The target is a bacterial MogA/MoaB family molybdenum cofactor biosynthesis protein.

Target sequence: MNEPITFAIITCSDTRSMKEDTAGAALEQLIADNGWICLDHVVVRDERPLIGDAIVRACDELNADIVLTCGGSGLSLRDVTPDATQDVCDRNVPGIAEAMRAHSLAITPYAMLSRALCMQRGRHIVINLPGSEKAARENWDGVVAALPHAVKMMGGGGH

Starting minibinder sequence: QVVRRPVNLSPKQRRLVRQRLRRLERRYARLDAAPDANSRAGRRAKRRTRRLIAVARSLLRRN

Predicted complex (target, then binder):
């Protein structure tokens, strides 16, 4: 019997309050629409150690299957989310990041400027999404179909 | 530092979280009744399960 996939959302922004986090709110709704559970949603500043700590908590304490970050994946020197992700994750999952970029490139050439990653921490998947609502939805659309199989594979099934 | 608001749960999601909570509570009971319940591994498994129970209860309280 399949349990619903569990998520945690980490919005990375120096400026946005939870009220202004339309990308995070959209992701909560998308999770609900798929019959999945969002365990937690926080907003943290664009500080590499804070983002890393939030990812570790979501994986190790909350035991979320999938951690979604929104924001901090661009070219600004304050955009450190992929770097924080690498600090605390074990293995790159390049195909998910490639699929997100390929999907987004069909919409805008500026998708090539994304530094977003997908990585594993143990049996948890961490996916960097953009900070705008429109871009977060578009990137989600590029990978959502693969998520049930990915979670199953991490548990030792699926192949 | 900046833990904001609890997740809003739809009625369907509340039911799913309640189902998850009941499964976790049963898992805890099984771990506690196991022959190795008081080993290092058994105690660790119980602590982890208790933490997950607390997360699920917190979600239901906030919604």
């Amino acid at each position: 019997m399949n349990e619903p996939i569990t998520f945690a959302i980490i919005t990375c922004s120096d400026t946005r309050s939870m009220k202004e986090d339309t990308a995070g709110a959209a992701l909560e709704q998308l999770i609900a629409d798929n019959g999945w559970i969002c365990l937690d949603h926080v907003v943290v500043r664009d500080e590499r150690p804070l983002i890393g700590d939030a990812i570790v908590r979501a994986c190790d304490e909350l035991n979320a299957d999938i951690v979604l970050t929104c924001g901090g994946s661009g070219l600004s020197l304050r955009d450190v989310t992929p770097d924080a992700t690498q600090d605390v994750c074990d293995r790159n999952v390049p195909g998910i990041a490639e699929a997100m970029r390929a999907h987004s490139l069909a919409i805008t050439p500026y998708a090539m400027l994304s530094r977003a990653l997908c990585m594993q921490r143990g049996r948890h998947i961490v996916i960097n999404l953009p900070g705008s609502e429109k871009a977060a939805r578009e990137n989600w659309d590029g990978v959502v179909a693969a998520l049930p199989h990915a979670v199953k594979m991490m548990g030792g099934g699926g192949h | 530092q900046v833990v904001r608001r609890p997740v809003n749960l739809s009625p369907k999601q509340r039911r799913l979280v309640r189902q998850r909570l009941r499964r976790l509570e049963r898992r805890y009971a099984r771990l506690d009744a196991a022959p190795d319940a008081n080993s290092r591994a058994g105690r660790r498994a119980k602590r982890r399960t208790r933490r997950l129970i607390a997360v699920a209860r917190s979600l239901l309280r906030r919604n």

All structures and binding effects described here were predicted by scoring modelled interfaces, and none was measured.

The first variant changed the binder's R to H at position 4 and R to D at position 51. R4, in the N-terminal loop, had only grazed target M18, while R51 in helix 2 had packed against target E61. Predicted affinity fell sharply, and the starting design was kept. The complex could not be modelled with confidence. An aspartate facing E61 may have been repelled, although the two mutations were not separated.

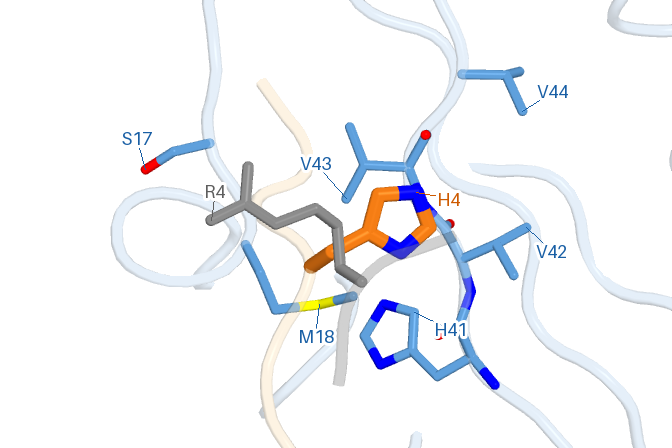
R to H at position 4, overlaid on the earlier design's pose near target M18 and H41 to V44, with the old side chain gray, the new one orange and target residues blue. Only one of the repeated predictions is pictured each time, with dashes for its possible hydrogen bonds; the text counts only contacts that most of the models share.

The next variant changed R to M at position 48 in helix 2, where the arginine had hydrogen-bonded to target N63. Predicted affinity was essentially unchanged, and the mutation was not retained. Methionine only brushed target D60 and N63, suggesting that the hydrogen bond had contributed little.

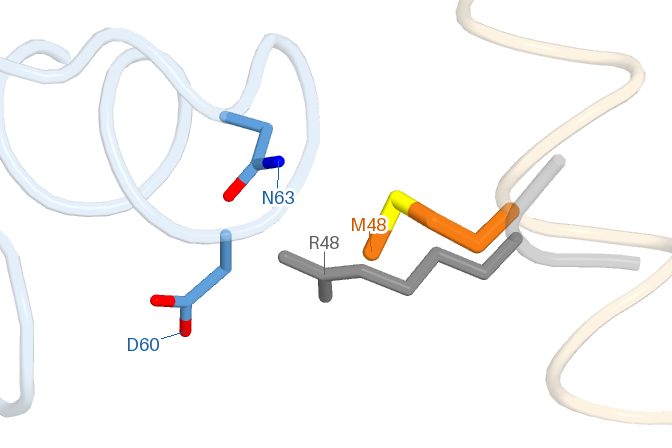
R to M at position 48, with target D60 and N63.

R to I at position 5 was then combined with S to R at position 58. R5 in the loop had rested against target M18, and S58 in helix 2 had lacked a stable partner. The calculation strongly favored this variant, which became the best design so far. I5 packed against target H41 and V43 and made a backbone hydrogen bond with H41, while R58 formed a salt bridge with target D40. Isoleucine's branched, nonpolar side chain plausibly suited pairing along this target strand, but either mutation could have contributed.

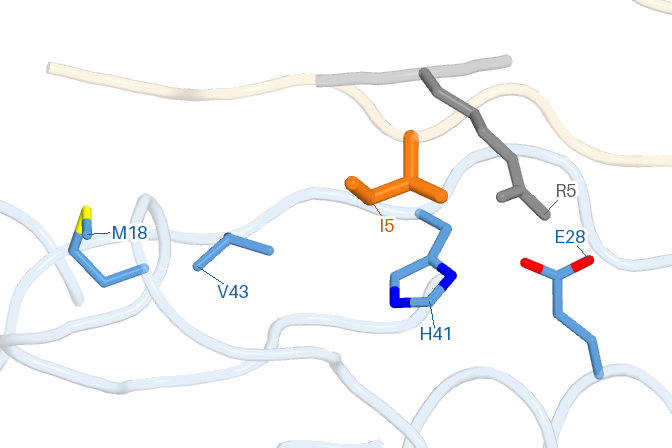
R to I at position 5, with target M18, E28, H41 and V43.

In that background, I to R at position 5 was paired with V to I at position 17. I5 had lain against target H41 and V43, and V17 in helix 1 against target I37. The variant was far inferior by the score and was dropped. I17 preserved the I37 contact. R5 kept the backbone bond to H41, reached target M18 and A25 and formed a salt bridge with target E28, but it no longer packed on V43. Those added contacts probably could not replace compact nonpolar packing, though I17 may also have carried a cost.

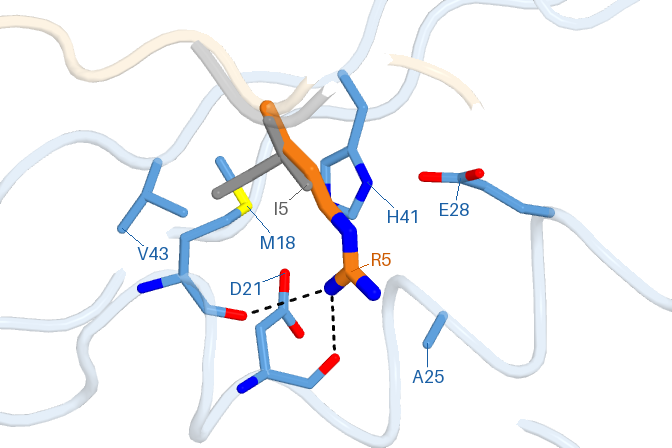
I to R at position 5, with target M18, A25, E28, H41 and V43.

Another variant carried R to E at position 48 and L to F at position 59, both in helix 2. R48 had hydrogen-bonded to target N63 and the backbone of target D60, and L59 had packed against target L39. Predicted affinity fell steeply, so neither mutation was kept. No reliable binding arrangement emerged. A negative charge near target D60 and E61, or a bulky ring beside L39, could have been responsible.

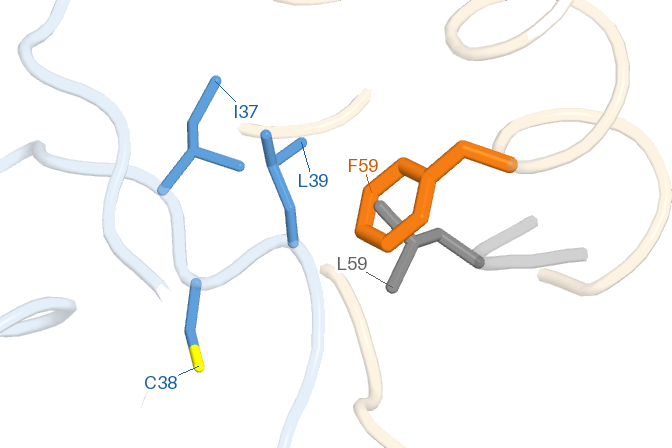
L to F at position 59, with target I37, C38 and L39.

R to E at position 23 altered a helix 1 residue that had packed against target E3 and formed a salt bridge with it. The calculation strongly disfavored this mutation, and arginine stayed. E23 found no lasting partner, and binder L16 and V55 lost their packing on target I37 and L62, respectively. Replacing attraction with repulsion likely loosened the interface beyond the mutated site.

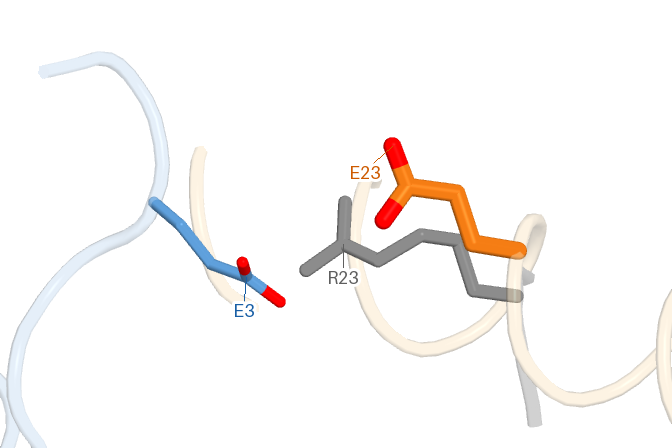
R to E at position 23, with target E3.

V to L at position 2 was tested with R to S at position 58. V2 in the loop had contacted target V42 and V44, and R58 had paired with target D40. The score hardly moved, leaving the best design so far in place. L2 touched only V42, and S58 made no steady contact, while binder R51 gained a salt bridge with target E61. Unless these changes offset each other, the D40 salt bridge was dispensable, which pointed to I5 as the larger part of the earlier gain.

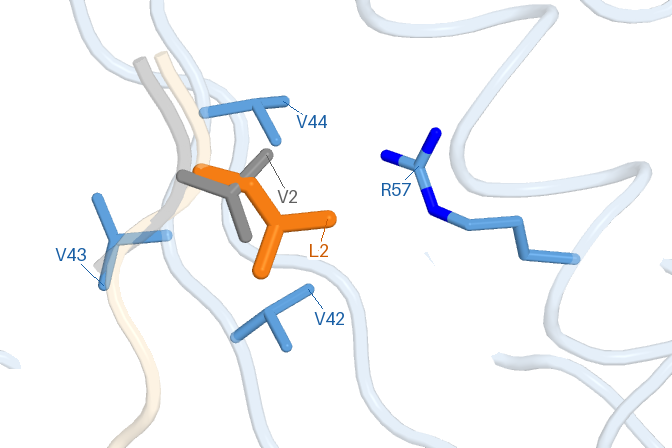
V to L at position 2, with target V42, V43, V44 and R57.

The following variant introduced Q to S at position 1 and R to Q at position 48. The terminal Q1 had leaned on target L50, and R48 had hydrogen-bonded to target D60 and N63. The calculation showed no clear preference, and the variant was set aside. Both new residues made only faint contacts, implying that neither original side chain was essential.

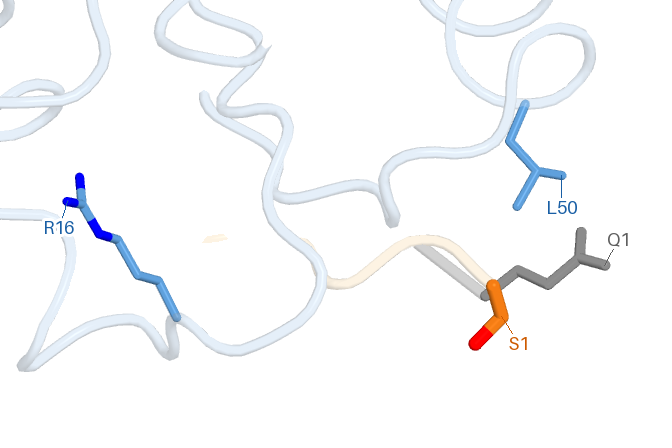
Q to S at position 1, with target R16 and L50.

I to L at position 5 came together with L to M at position 59. I5 had packed on target H41 and V43, and L59 on target L39. Predicted affinity fell, and both mutations were discarded. The replacements kept those contacts and L5 added target M18, but binder R58 lost its salt bridge to target D40. Side-chain shape may have mattered at either site, since both remained nonpolar.

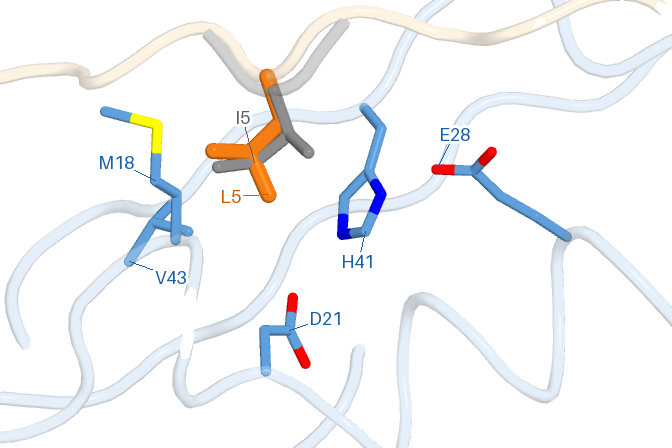
I to L at position 5, with target M18, E28, H41 and V43.

R to M at position 48 was tried again, now in the design carrying I5 and R58, where R48 had hydrogen-bonded to target D60 and N63. Predicted affinity stayed about level, and R48 remained. Methionine again scarcely reached either residue, supporting a minor role for those bonds.

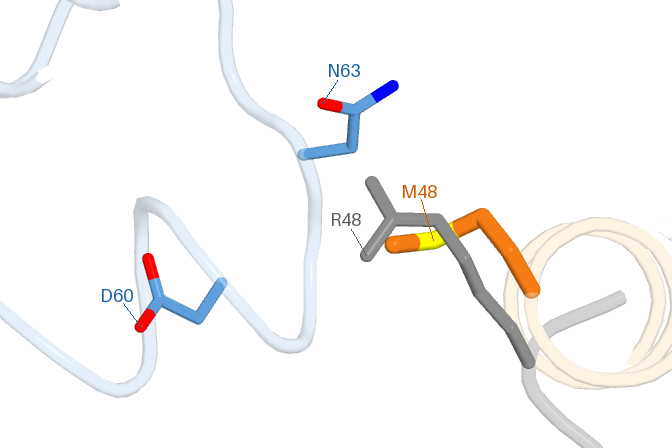
R to M at position 48, with target D60 and N63.

L to P at position 59 replaced the leucine that had packed against target L39. This variant was much inferior by the score and was not pursued. Proline held no stable contact, and binder L52 lost its packing on target L62. Lacking a backbone amide hydrogen, proline probably distorted the end of helix 2 as well as removing the leucine's nonpolar surface.

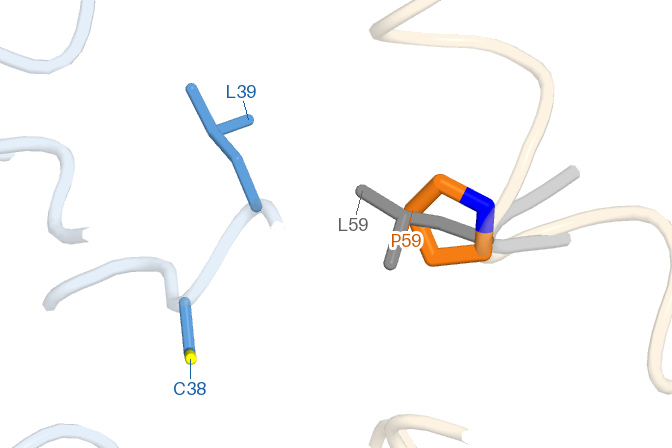
L to P at position 59, with target C38 and L39.

R to E at position 62 changed a residue near the end of helix 2 that had no persistent target contact. Predicted affinity rose, and this became the best design so far. E62 also stayed clear of the target, although binder N8 gained a hydrogen bond involving the backbone with target E28. The local contacts did not explain the gain, which may have been an indirect effect of removing positive charge from an arginine-rich binder.

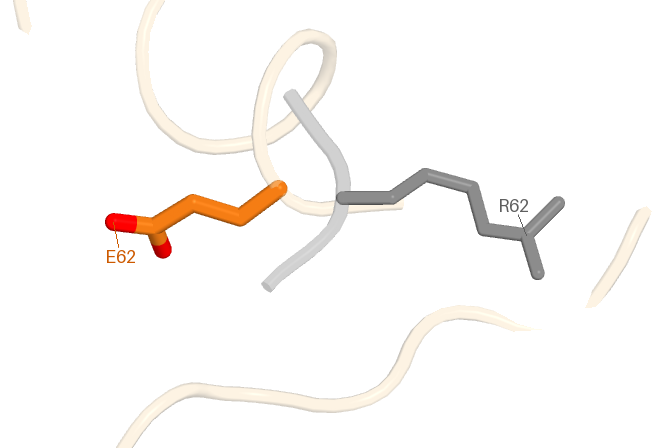
R to E at position 62, with no target residue near enough to be drawn.

The next variant combined I to Q at position 5 with R to N at position 51. I5 had contacted target H41 and V43, and R51 had lain against target E61. It was disfavored by the calculation and dropped. Q5 retained the H41 backbone bond and touched target M18 but lost V43. The shorter N51 had no steady partner, and binder R48 lost its bond to target N63. Weaker packing at either mutated site could have accounted for the decline.

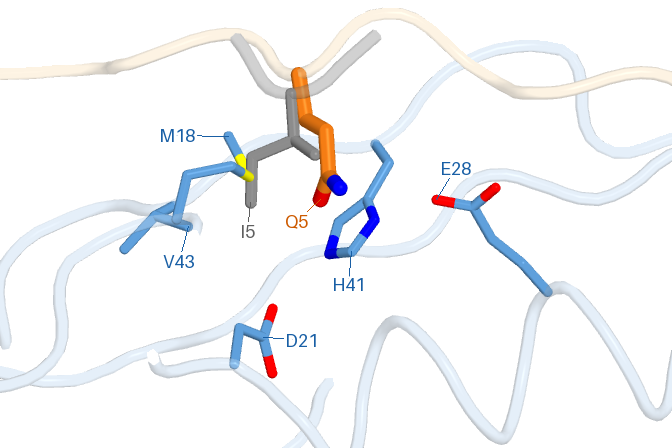
I to Q at position 5, with target M18, E28, H41 and V43.

L to I at position 59 exchanged the leucine beside target L39 for its isomer. Predicted affinity fell markedly, so leucine was retained. I59 still packed on L39, and the contacts alone did not explain the loss. Branching close to the backbone suits a helix less well and may have altered the fit.

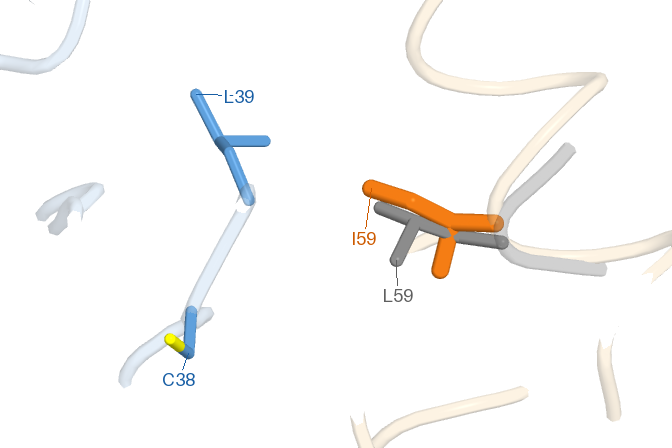
L to I at position 59, with target C38 and L39.

Q to N at position 19 was paired with V to I at position 55. Q19 in helix 1 had made no regular target contact, whereas V55 in helix 2 had packed on target L62. The variant was comparable by the score and was not adopted. N19 remained unengaged and I55 kept the L62 contact, so this site apparently had room for an extra carbon.

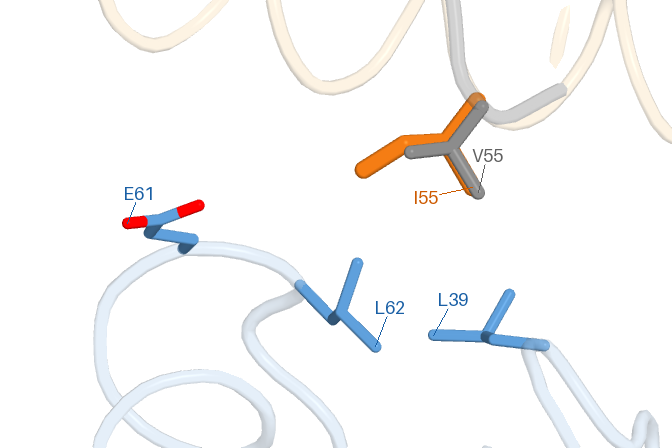
V to I at position 55, with target L39, E61 and L62.

I to S at position 5 was combined with R to E at position 58. I5 had packed on target H41 and V43, and R58 had bonded to target D40 and the backbone of target L39. The calculation heavily disfavored the pair, and neither was carried forward. The binder's placement became uncertain. Serine offered little nonpolar surface and glutamate would have faced the acidic D40, so both were plausible causes.

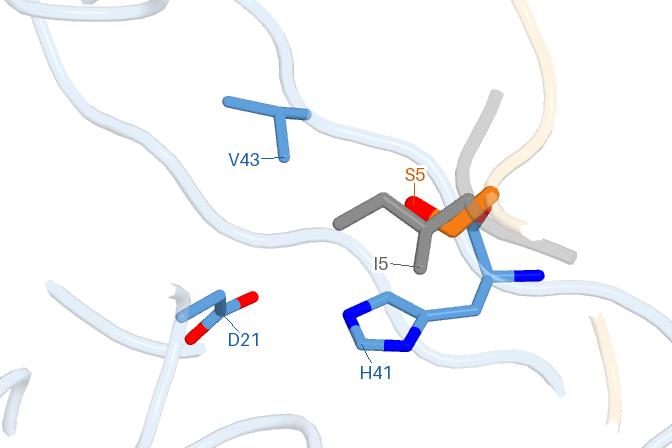
I to S at position 5, overlaid on the earlier design's pose near target D21, H41 and V43.

Another variant introduced V to Y at position 2 and L to E at position 52. V2 had packed on target V42 and V44, and L52 in helix 2 on target L62 and N63. It was superior by the score and became the best design so far. Y2 packed against target V42 and R57 and hydrogen-bonded to R57, while E52 packed against and hydrogen-bonded to N63. Either new polar contact could have helped, apparently outweighing any repulsion as binder R58 came close to target R57.

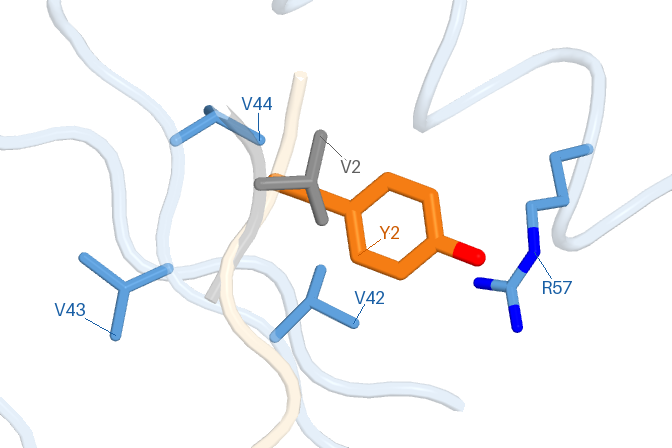
V to Y at position 2, with target V42, V43, V44 and R57.

Q to T at position 13 was then combined with R to M at position 48. Q13 in helix 1 had packed on target A32 and hydrogen-bonded to the backbone of target W36, while R48 by now had no stable partner. Predicted affinity rose, and both mutations were kept. T13 only skimmed A32 and W36, but M48 packed on target N63 and binder R20 gained contacts with target T6 and I37. The smaller threonine may have let helix 1 settle differently. However, methionine, neutral twice before, now sat near E52, so the gain could not be assigned to one mutation.

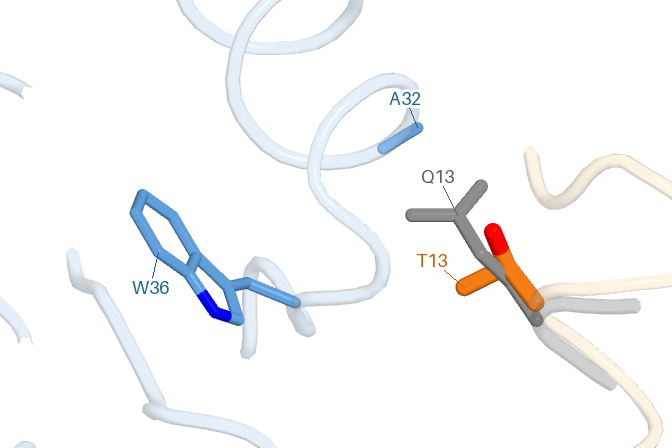
Q to T at position 13, with target A32 and W36.

This variant was the best overall, with a confidently modelled interface and a predicted affinity far above that of the starting design. It carried Y2, I5, T13, M48, E52, R58 and E62.

Final sequence: QYVRIPVNLSPKTRRLVRQRLRRLERRYARLDAAPDANSRAGRRAKRMTRREIAVARRLLREN

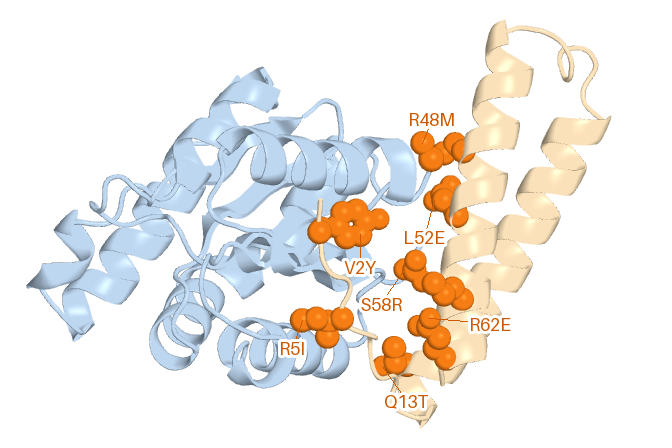
The final complex, with the target pale blue, the binder pale orange and side chains that differ from the start shown as orange spheres.

Overall, the predictions favored a binder whose N-terminal loop paired with the target strand from H41 to V43 through the backbone at positions 3 and 5. Isoleucine was preferred at position 5, with tyrosine at position 2 reaching target R57. In helix 1, the favored design placed nonpolar L16 and V17 against target I37 and a positive R23 against target E3. In helix 2, it placed leucine at position 59 against target L39, arginines at positions 51 and 58 by target E61 and D40, and M48 and E52 by target N63. Glutamate was favored over arginine at position 62, away from the interface, while positions 1, 19, 48 and 55 tolerated the neutral substitutions tried in variants that held their score.

The clearest changes to avoid, according to the calculations, were glutamate at position 23 and proline or isoleucine at position 59. Variants with a polar residue at position 5 or an acidic residue at position 48, 51 or 58 were also disfavored, although each of those was tested alongside a second mutation.